# Fitting a nanobody to a plasmid maintenance system killer protein

A surface that mixes glutamates with nonpolar side chains and exposed backbone asks a binder to cover hydrophobic groups without leaving polar ones unpaired. The target, a plasmid maintenance system killer protein from Alphaproteobacteria, presents such a site. All structures and binding effects here are computed predictions, and experiments could show otherwise.

Target sequence: MEIESITDKALRRFFETGNAKGLVGDVNRLRKMLAFIAAAGSLDELSVPPNYGLHPLTGDRSGIWSMTVTRNWRLTVSINDEGALTDLNLEDYHGA

Starting nanobody: QVQLVETGGGLVQPGGSLRLSCAASGFNFVVFRFGWARQVPGKGLEWVSYIRVRGRTGYQSSVKGRFTISRDNAKSTVYLQMNSLKPEDTAVYYCARYSRERTDLRSLGSLDYWGQGTQVTVSS

Computed backbone of the complex, before any changes:
Amino acid sequence: MEIESITDKALRRFFETGNAKGLVGDVNRLRKMLAFIAAAGSLDELSVPPNYGLHPLTGDRSGIWSMTVTRNWRLTVSINDEGALTDLNLEDYHGA
Amino acid sequence: QVQLVETGGGLVQPGGSLRLSCAASGFNFVVFRFGWARQVPGKGLEWVSYIRVRGRTGYQSSVKGRFTISRDNAKSTVYLQMNSLKPEDTAVYYCARYSRERTDLRSLGSLDYWGQGTQVTVSS
């Protein structure tokens, strides 16, 4: 899937250059996840790895999808009408 | 360091063709989107064309059907094939790379790194 925009500056630099300066979470896992996301043909393919935990968010965050990087970190993303990924972000997860 | 270098400009008669090349280096070419812009004498800078990572393209209405943008990931190169050239196509042509901070591919503000430009002159 094409990644049109990335909100987190460190994640954007890492995706675009491989430079992990300032990147939180697990760099090796993020490298694998980003490669898989970029190669996937659809959202359904992103749900196949069970340890990604792909699920839609609800309420105020309806339309956003979440994947697990580590216990404390999530990748979140939206999908536009063309099937491209927008606003890919790396979020601190505080479990509620 | 990010570099974009345009070549292939020159003088051509109306109705003629040119192929511009944009050699990219210093970054991971395959994950970026690219575009062409041109500086037209007396009219300023205008967007011309884009190409997405998976090859989908867009064109300004005045060049659609005459110009073709393409990319070769193996050579890290973007091309602009310009056919049926007109005197109003006379400009300095710039290759540029799109930022992931903005999503409007028809906006010059979405381009973050630019080449030095190549002159195209269409004259009898």

Residues are numbered sequentially along each chain, not by an antibody scheme. Initially, binder V31 and F32 in CDR1 lie against target F15 and E16, binder R33, R52 and V53 gather around target E2, and CDR3 meets target I6 and R12. Each round mutates the template, the best design so far.

## CDR3 and the loops facing the glutamates

Round 1 makes R102K in CDR3, with no predicted change in the stability of the complex. The arginine only grazes target E4 and the lysine has no lasting contact, so little seems to be at stake. The template stays.

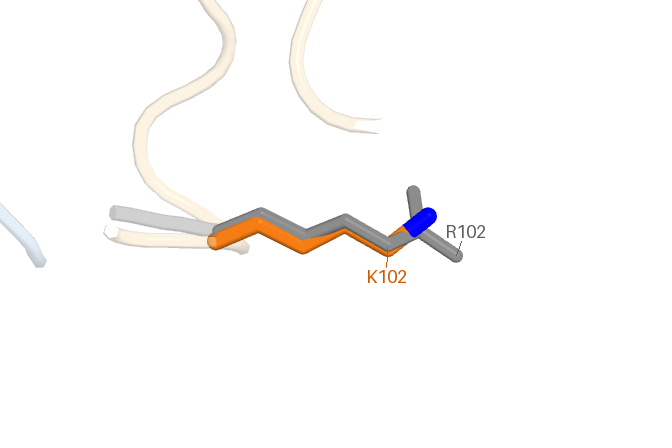
R102K, with the old side chain gray and the new one orange; target residues, blue in close-ups, are too distant to appear here. These views use one predicted model apiece and draw its polar contacts as dashes; only those that persist from model to model count as bonds in the text.

Round 2 combines V53Q and R56K in CDR2 with E101D in CDR3, and is predicted to destabilize the complex. In the template, V53 rests against target E2, R56 brushes target E82 and E101 meets target R12. The variant cannot be placed reliably, leaving the cause unresolved, and is dropped.

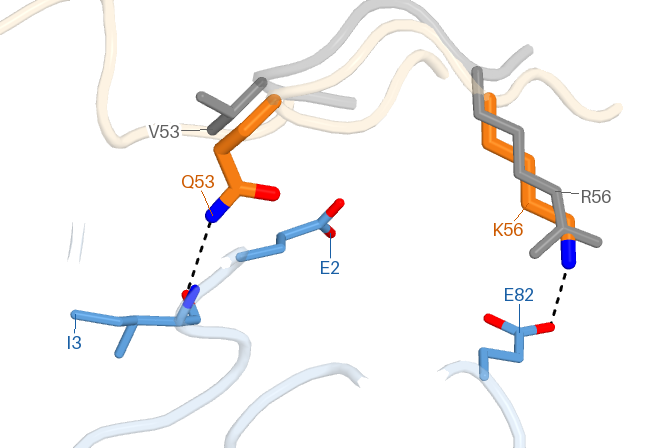
V53Q and R56K, with target E2, I3 and E82.

In round 3, F32Y and R33K in CDR1 and R52Y in CDR2 are together predicted to destabilize the complex and are not kept. Binder F32 contacts target E16, R33 hydrogen-bonds to the backbone of target E4, and R52 forms salt bridges with target E2, E4 and E82. Neutral tyrosine cannot supply those bridges, a plausible cost, although the new pose is uncertain and no mutation is isolated.

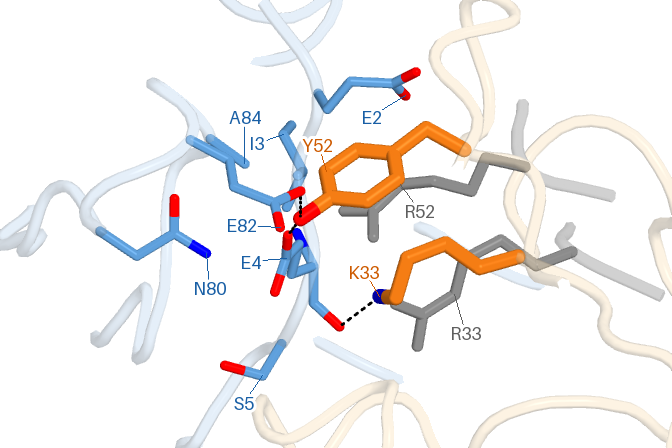
R52Y and R33K, with target residues including E2, E4 and E82.

Round 4 introduces F32K, R33K and R56Q, with predicted destabilization. The set removes the ring beside target E16 and the guanidinium groups near target E4 and E82. No dependable pose shows what replaces them, and the template stands.

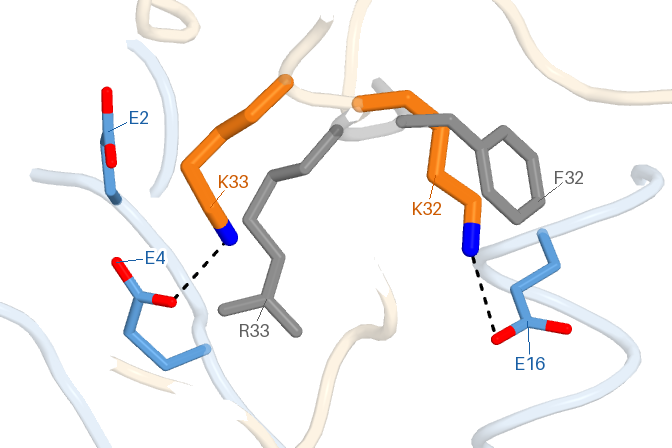
R33K and F32K, with target E2, E4 and E16.

R100I, in round 5, is predicted to destabilize the complex and is discarded. This CDR3 arginine lies along target I3 to I6, reaches target R12 and F15, and forms a salt bridge with target E16. Its backbone hydrogen-bonds to that of target I6. Isoleucine branches right beside the backbone and may fit poorly here, though its placement is uncertain.

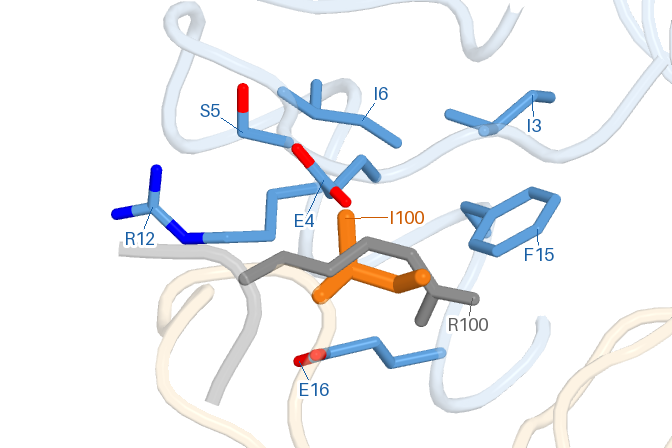
R100I, with target I3 to I6, R12, F15 and E16.

Round 6 tests F32R, which is predicted to destabilize the complex. Phenylalanine lies against target E16, so arginine might seem a natural partner, yet the variant has no well-defined pose. A nearby opposite charge apparently does not compensate for the ring, and F32 stays.

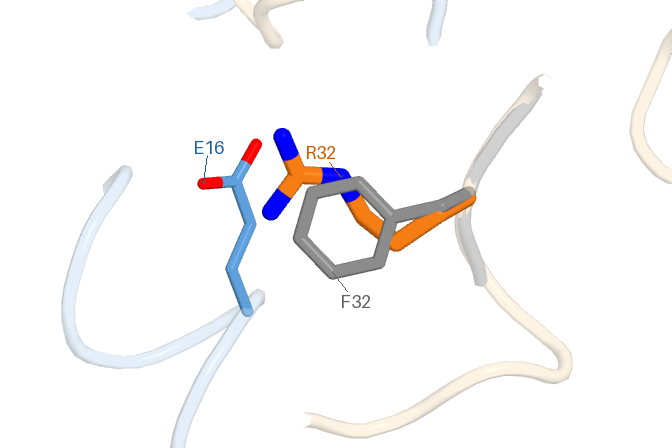
F32R laid onto the earlier design's pose, with target E16.

Round 7 makes R100N, which is predicted to stabilize the complex. Asparagine preserves the backbone pairing with target I6 and the contact with target R12, and trades the salt bridge to target E16 for a hydrogen bond. In CDR2, V53 gains a backbone hydrogen bond to target E2, while binder R54 and R56 settle against target M1 and E82. The shorter residue may let the neighboring loop seat more closely. This design becomes the template.

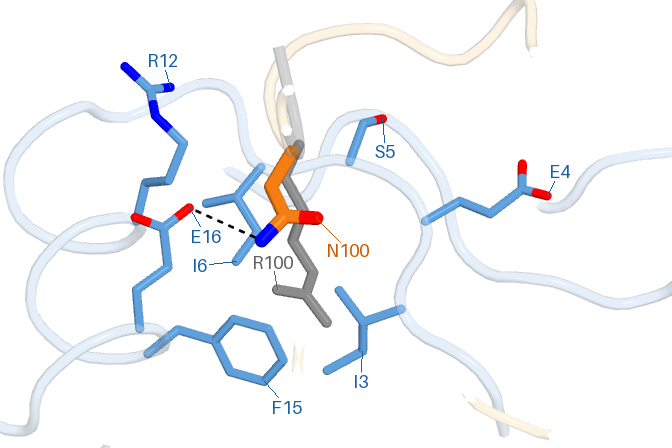
R100N, with target residues including I6, R12 and E16.

In round 8, V30S, V31R and E101N are jointly predicted to destabilize the complex. The template's V30 has no persistent partner, V31 covers target F15 and E16, and E101 now forms a salt bridge with target R12. Losing that charge pair may contribute, but the variant's pose is unresolved. None is kept.

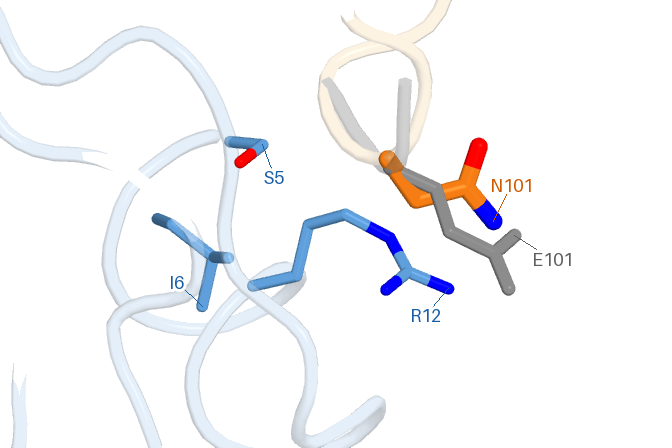
E101N, with target S5, I6 and R12.

Round 9 brings N100L and a predicted stabilization. Leucine retains the backbone pairing with target I6, hydrogen-bonds to target E16 through its own backbone, and extends the packing from target R12 to E4, I6, F15 and E16. Leucine and asparagine both branch one carbon farther out than isoleucine, which may suit this space, and leucine adds nonpolar surface. The variant becomes the template, although some CDR2 contacts disappear and binder D112 approaches the like charge of target E16.

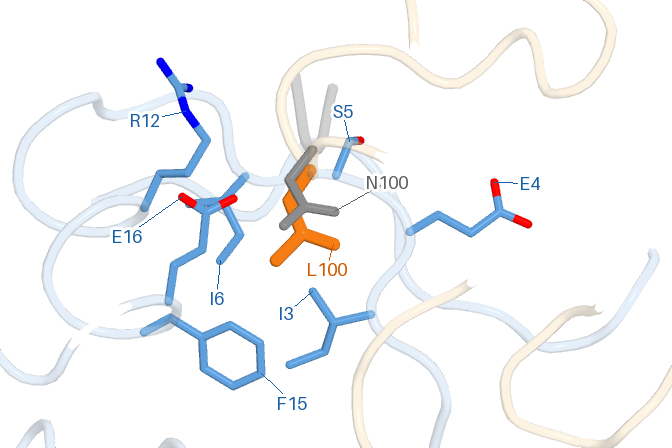
N100L, with target residues including E4, I6, R12, F15 and E16.

## Around target R12, F15 and the N-terminal segment

Round 10 tests V31R alone, and predicted stability is about the same. Arginine keeps valine's contact with target F15 and adds a hydrogen bond to its backbone. Binder L100, however, loses its contact with target E4 and its hydrogen bond to target E16, and binder R56 leaves target E82. Gains and losses may cancel, and V31 stays.

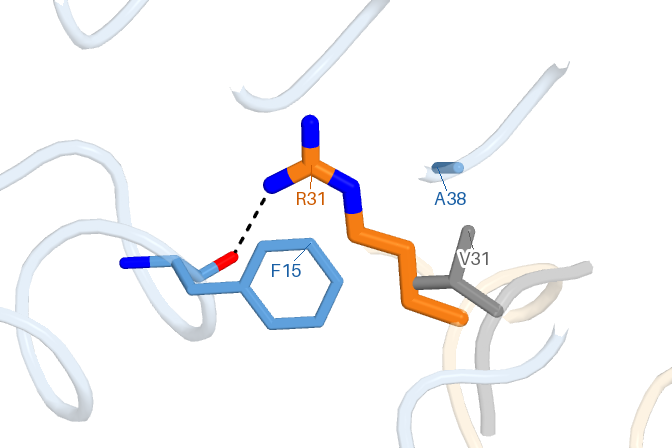
V31R, with target F15 and A38.

E101N, on its own in round 11, is predicted to destabilize the complex. Asparagine still touches target R12 but cannot form glutamate's salt bridge, suggesting that the charge matters in this pose. The template keeps E101.

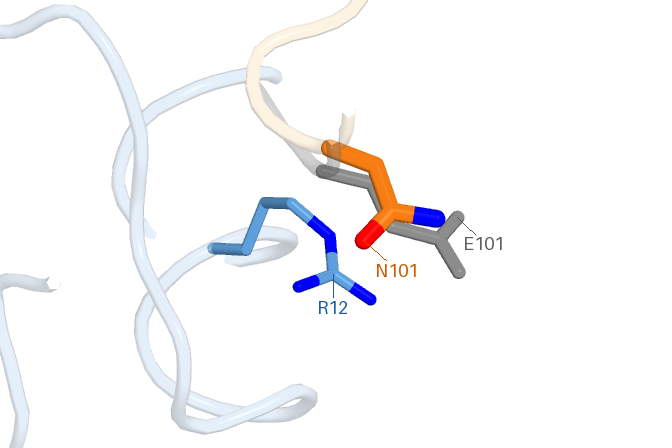
E101N, with target R12.

Round 12 makes R97Y at the base of CDR3 and is predicted to destabilize the complex strongly. Arginine only skims target E16, and tyrosine finds no steady partner. Binder R33 and R56 also lose contact with target E2 and E82. These modest changes do not explain so large an effect; R97, which is retained, may help support the loop.

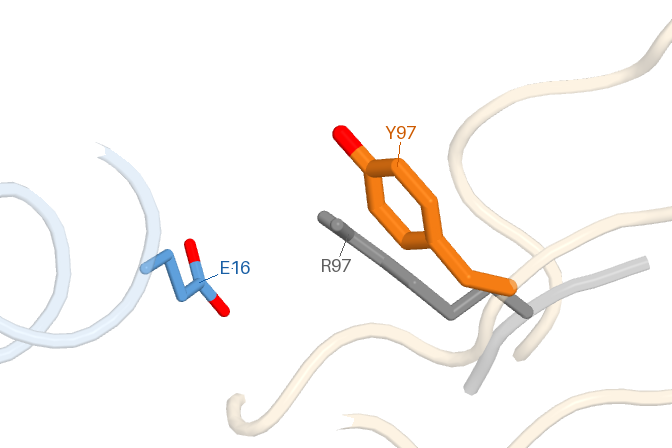
R97Y, with target E16.

For V53N in round 13, the prediction is a destabilized complex. Both residues lie against target E2, but binder R33 loses its contact there and binder R56 parts from target E82. A polar amide may seat CDR2 less well than valine, which stays.

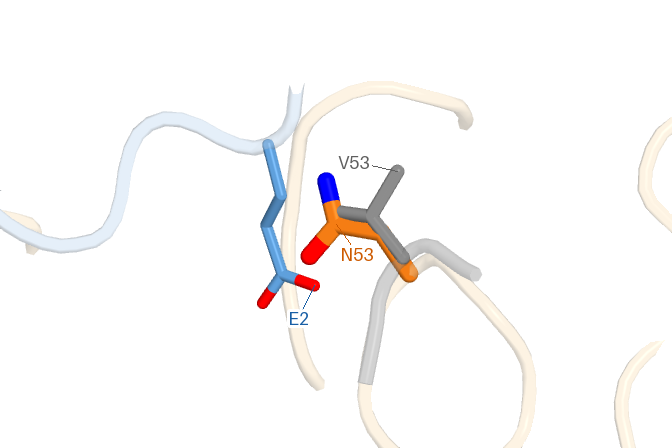
V53N, with target E2.

Round 14 combines L100I, E101N and L108V in CDR3, with a large predicted destabilization. The set alters the residue paired with target I6 and removes the charge facing target R12, while binder L108 has no regular contact to lose. No reliable pose emerges. The result agrees with rounds 5 and 11 without apportioning the cost, and the set is dropped.

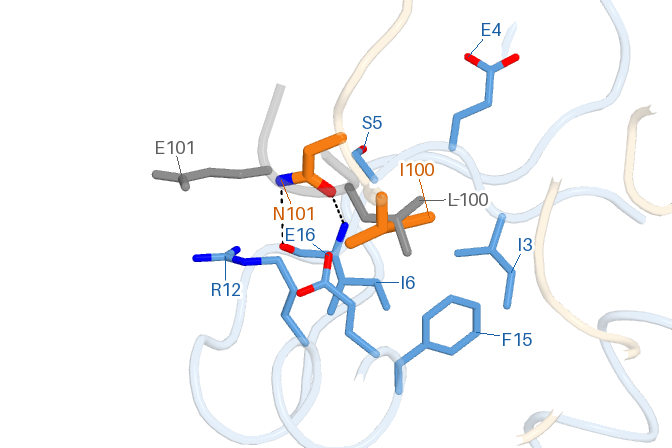
L100I and E101N, with target residues including I6, R12 and E16.

In round 15, L100G is predicted to destabilize the complex severely. Glycine could in principle still pair with the backbone of target I6, but it has no side chain to lay against target F15 and its neighbors, and it makes loops more flexible. Either could explain the result, though the pose is undetermined. L100 stays.

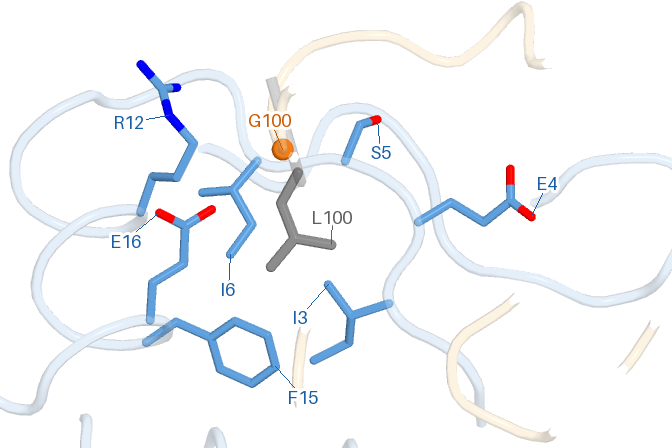
L100G, with target I3 to I6, R12, F15 and E16.

## CDR1 and the target helices

Round 16 introduces N28I in CDR1, which is predicted to stabilize the complex. Where asparagine has no sustained contact, isoleucine lies against target F14 and F15 and makes a backbone-to-backbone hydrogen bond with the latter. The pose shifts: binder F27 reaches target E16 and T17, and binder V30 meets target A38. In exchange, binder R33 loses its hydrogen bond and packing with target E4, and binder R52 its salt bridge there. Covering the aromatic patch plausibly outweighs these losses, and the variant becomes the template.

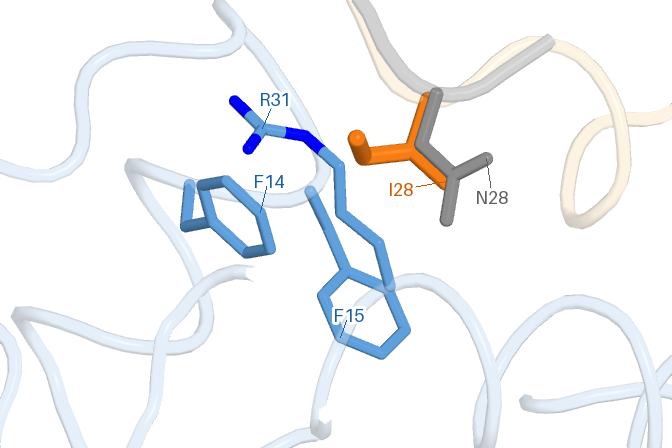
N28I, with the old binder laid onto the new pose beside target F14, F15 and R31.

Round 17 combines I28L, R56S and R102K, and is predicted to stabilize the complex. Leucine keeps the packing and backbone bond with target F15 and touches target L34 instead of F14, while binder V30 leaves target A38. Binder positions 56 and 102 have no steady contacts before or after. The contacts thus change mainly in CDR1, but no single mutation can be credited, and all three enter the template.

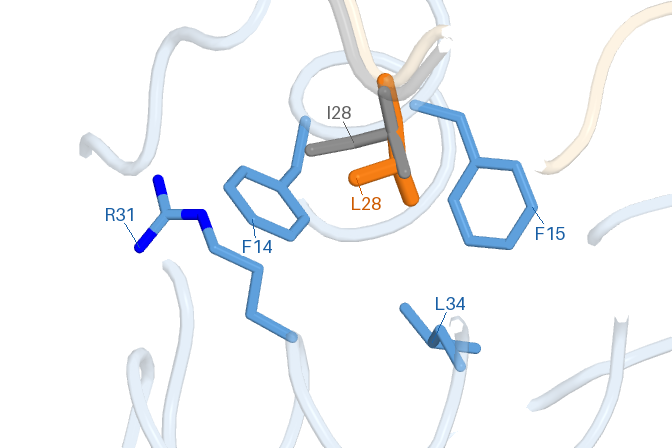
I28L, with target F14, F15, R31 and L34.

In round 18, G26F, F32R and R54H are together predicted to destabilize the complex greatly. In the template, G26 sits at the edge of target E16 to G18, F32 covers target F15 and E16, and R54 hydrogen-bonds to the backbone of target A39 beside A40 and G41. F32R is unfavorable alone in round 6, but the other mutations may also contribute, and the variant has no trustworthy pose. The template is unchanged.

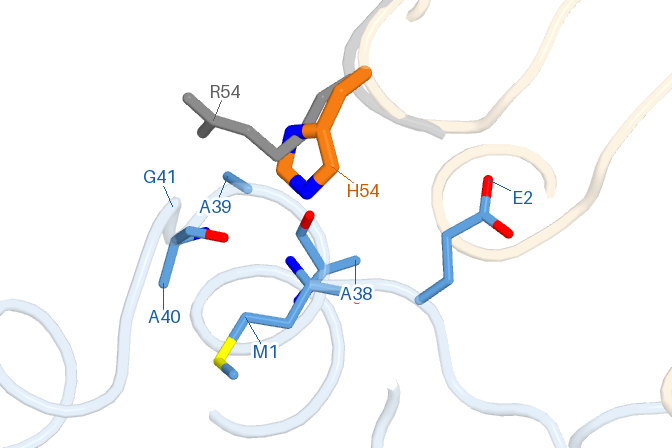
R54H, with target M1, E2 and A38 to G41.

## The assembled interface

The best design comes from round 17 and carries N28L, R56S, R100L and R102K relative to the start. Its complex is predicted to be far more stable, and its interface is modelled with confidence.

Final nanobody: QVQLVETGGGLVQPGGSLRLSCAASGFLFVVFRFGWARQVPGKGLEWVSYIRVRGSTGYQSSVKGRFTISRDNAKSTVYLQMNSLKPEDTAVYYCARYSLEKTDLRSLGSLDYWGQGTQVTVSS

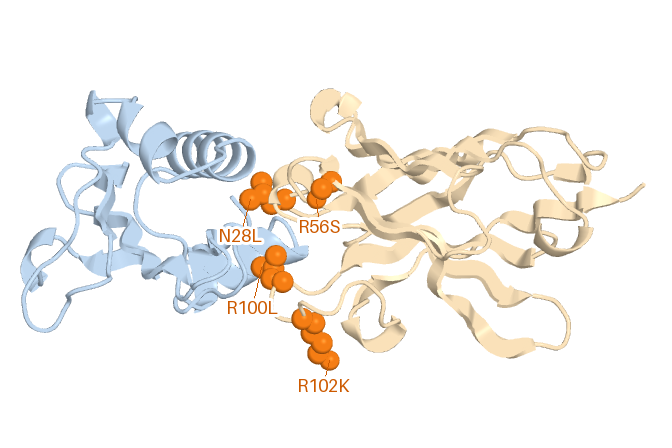
The whole final complex, with the target pale blue, the binder pale orange and side chains that differ from the start as orange spheres.

The predictions favor a nonpolar CDR1 over the target helices. An aliphatic residue at binder position 28 covers target F15 and pairs with its backbone. Binder F27, V31 and F32 surround target F15 to T17, and binder V30 meets target A35.

Around this patch, the favored design keeps its contacting arginines. Binder R33 and R52 form salt bridges with target E2, and R33 also with target E4. Binder R54 and R97 hydrogen-bond to the backbone of target A39 and E16, respectively. Beside target E2, valine is preferred to asparagine at binder position 53.

In CDR3, the predictions favor leucine at 100 and glutamate at 101. Both preferences come from before the pose shift; in the final model, L100 touches only target E4, and E101 is no longer among the contacts. The predictions disfavor isoleucine or glycine at binder position 100, tyrosine at 97, and replacing the ring at 32 with arginine, even though a target glutamate lies next to it.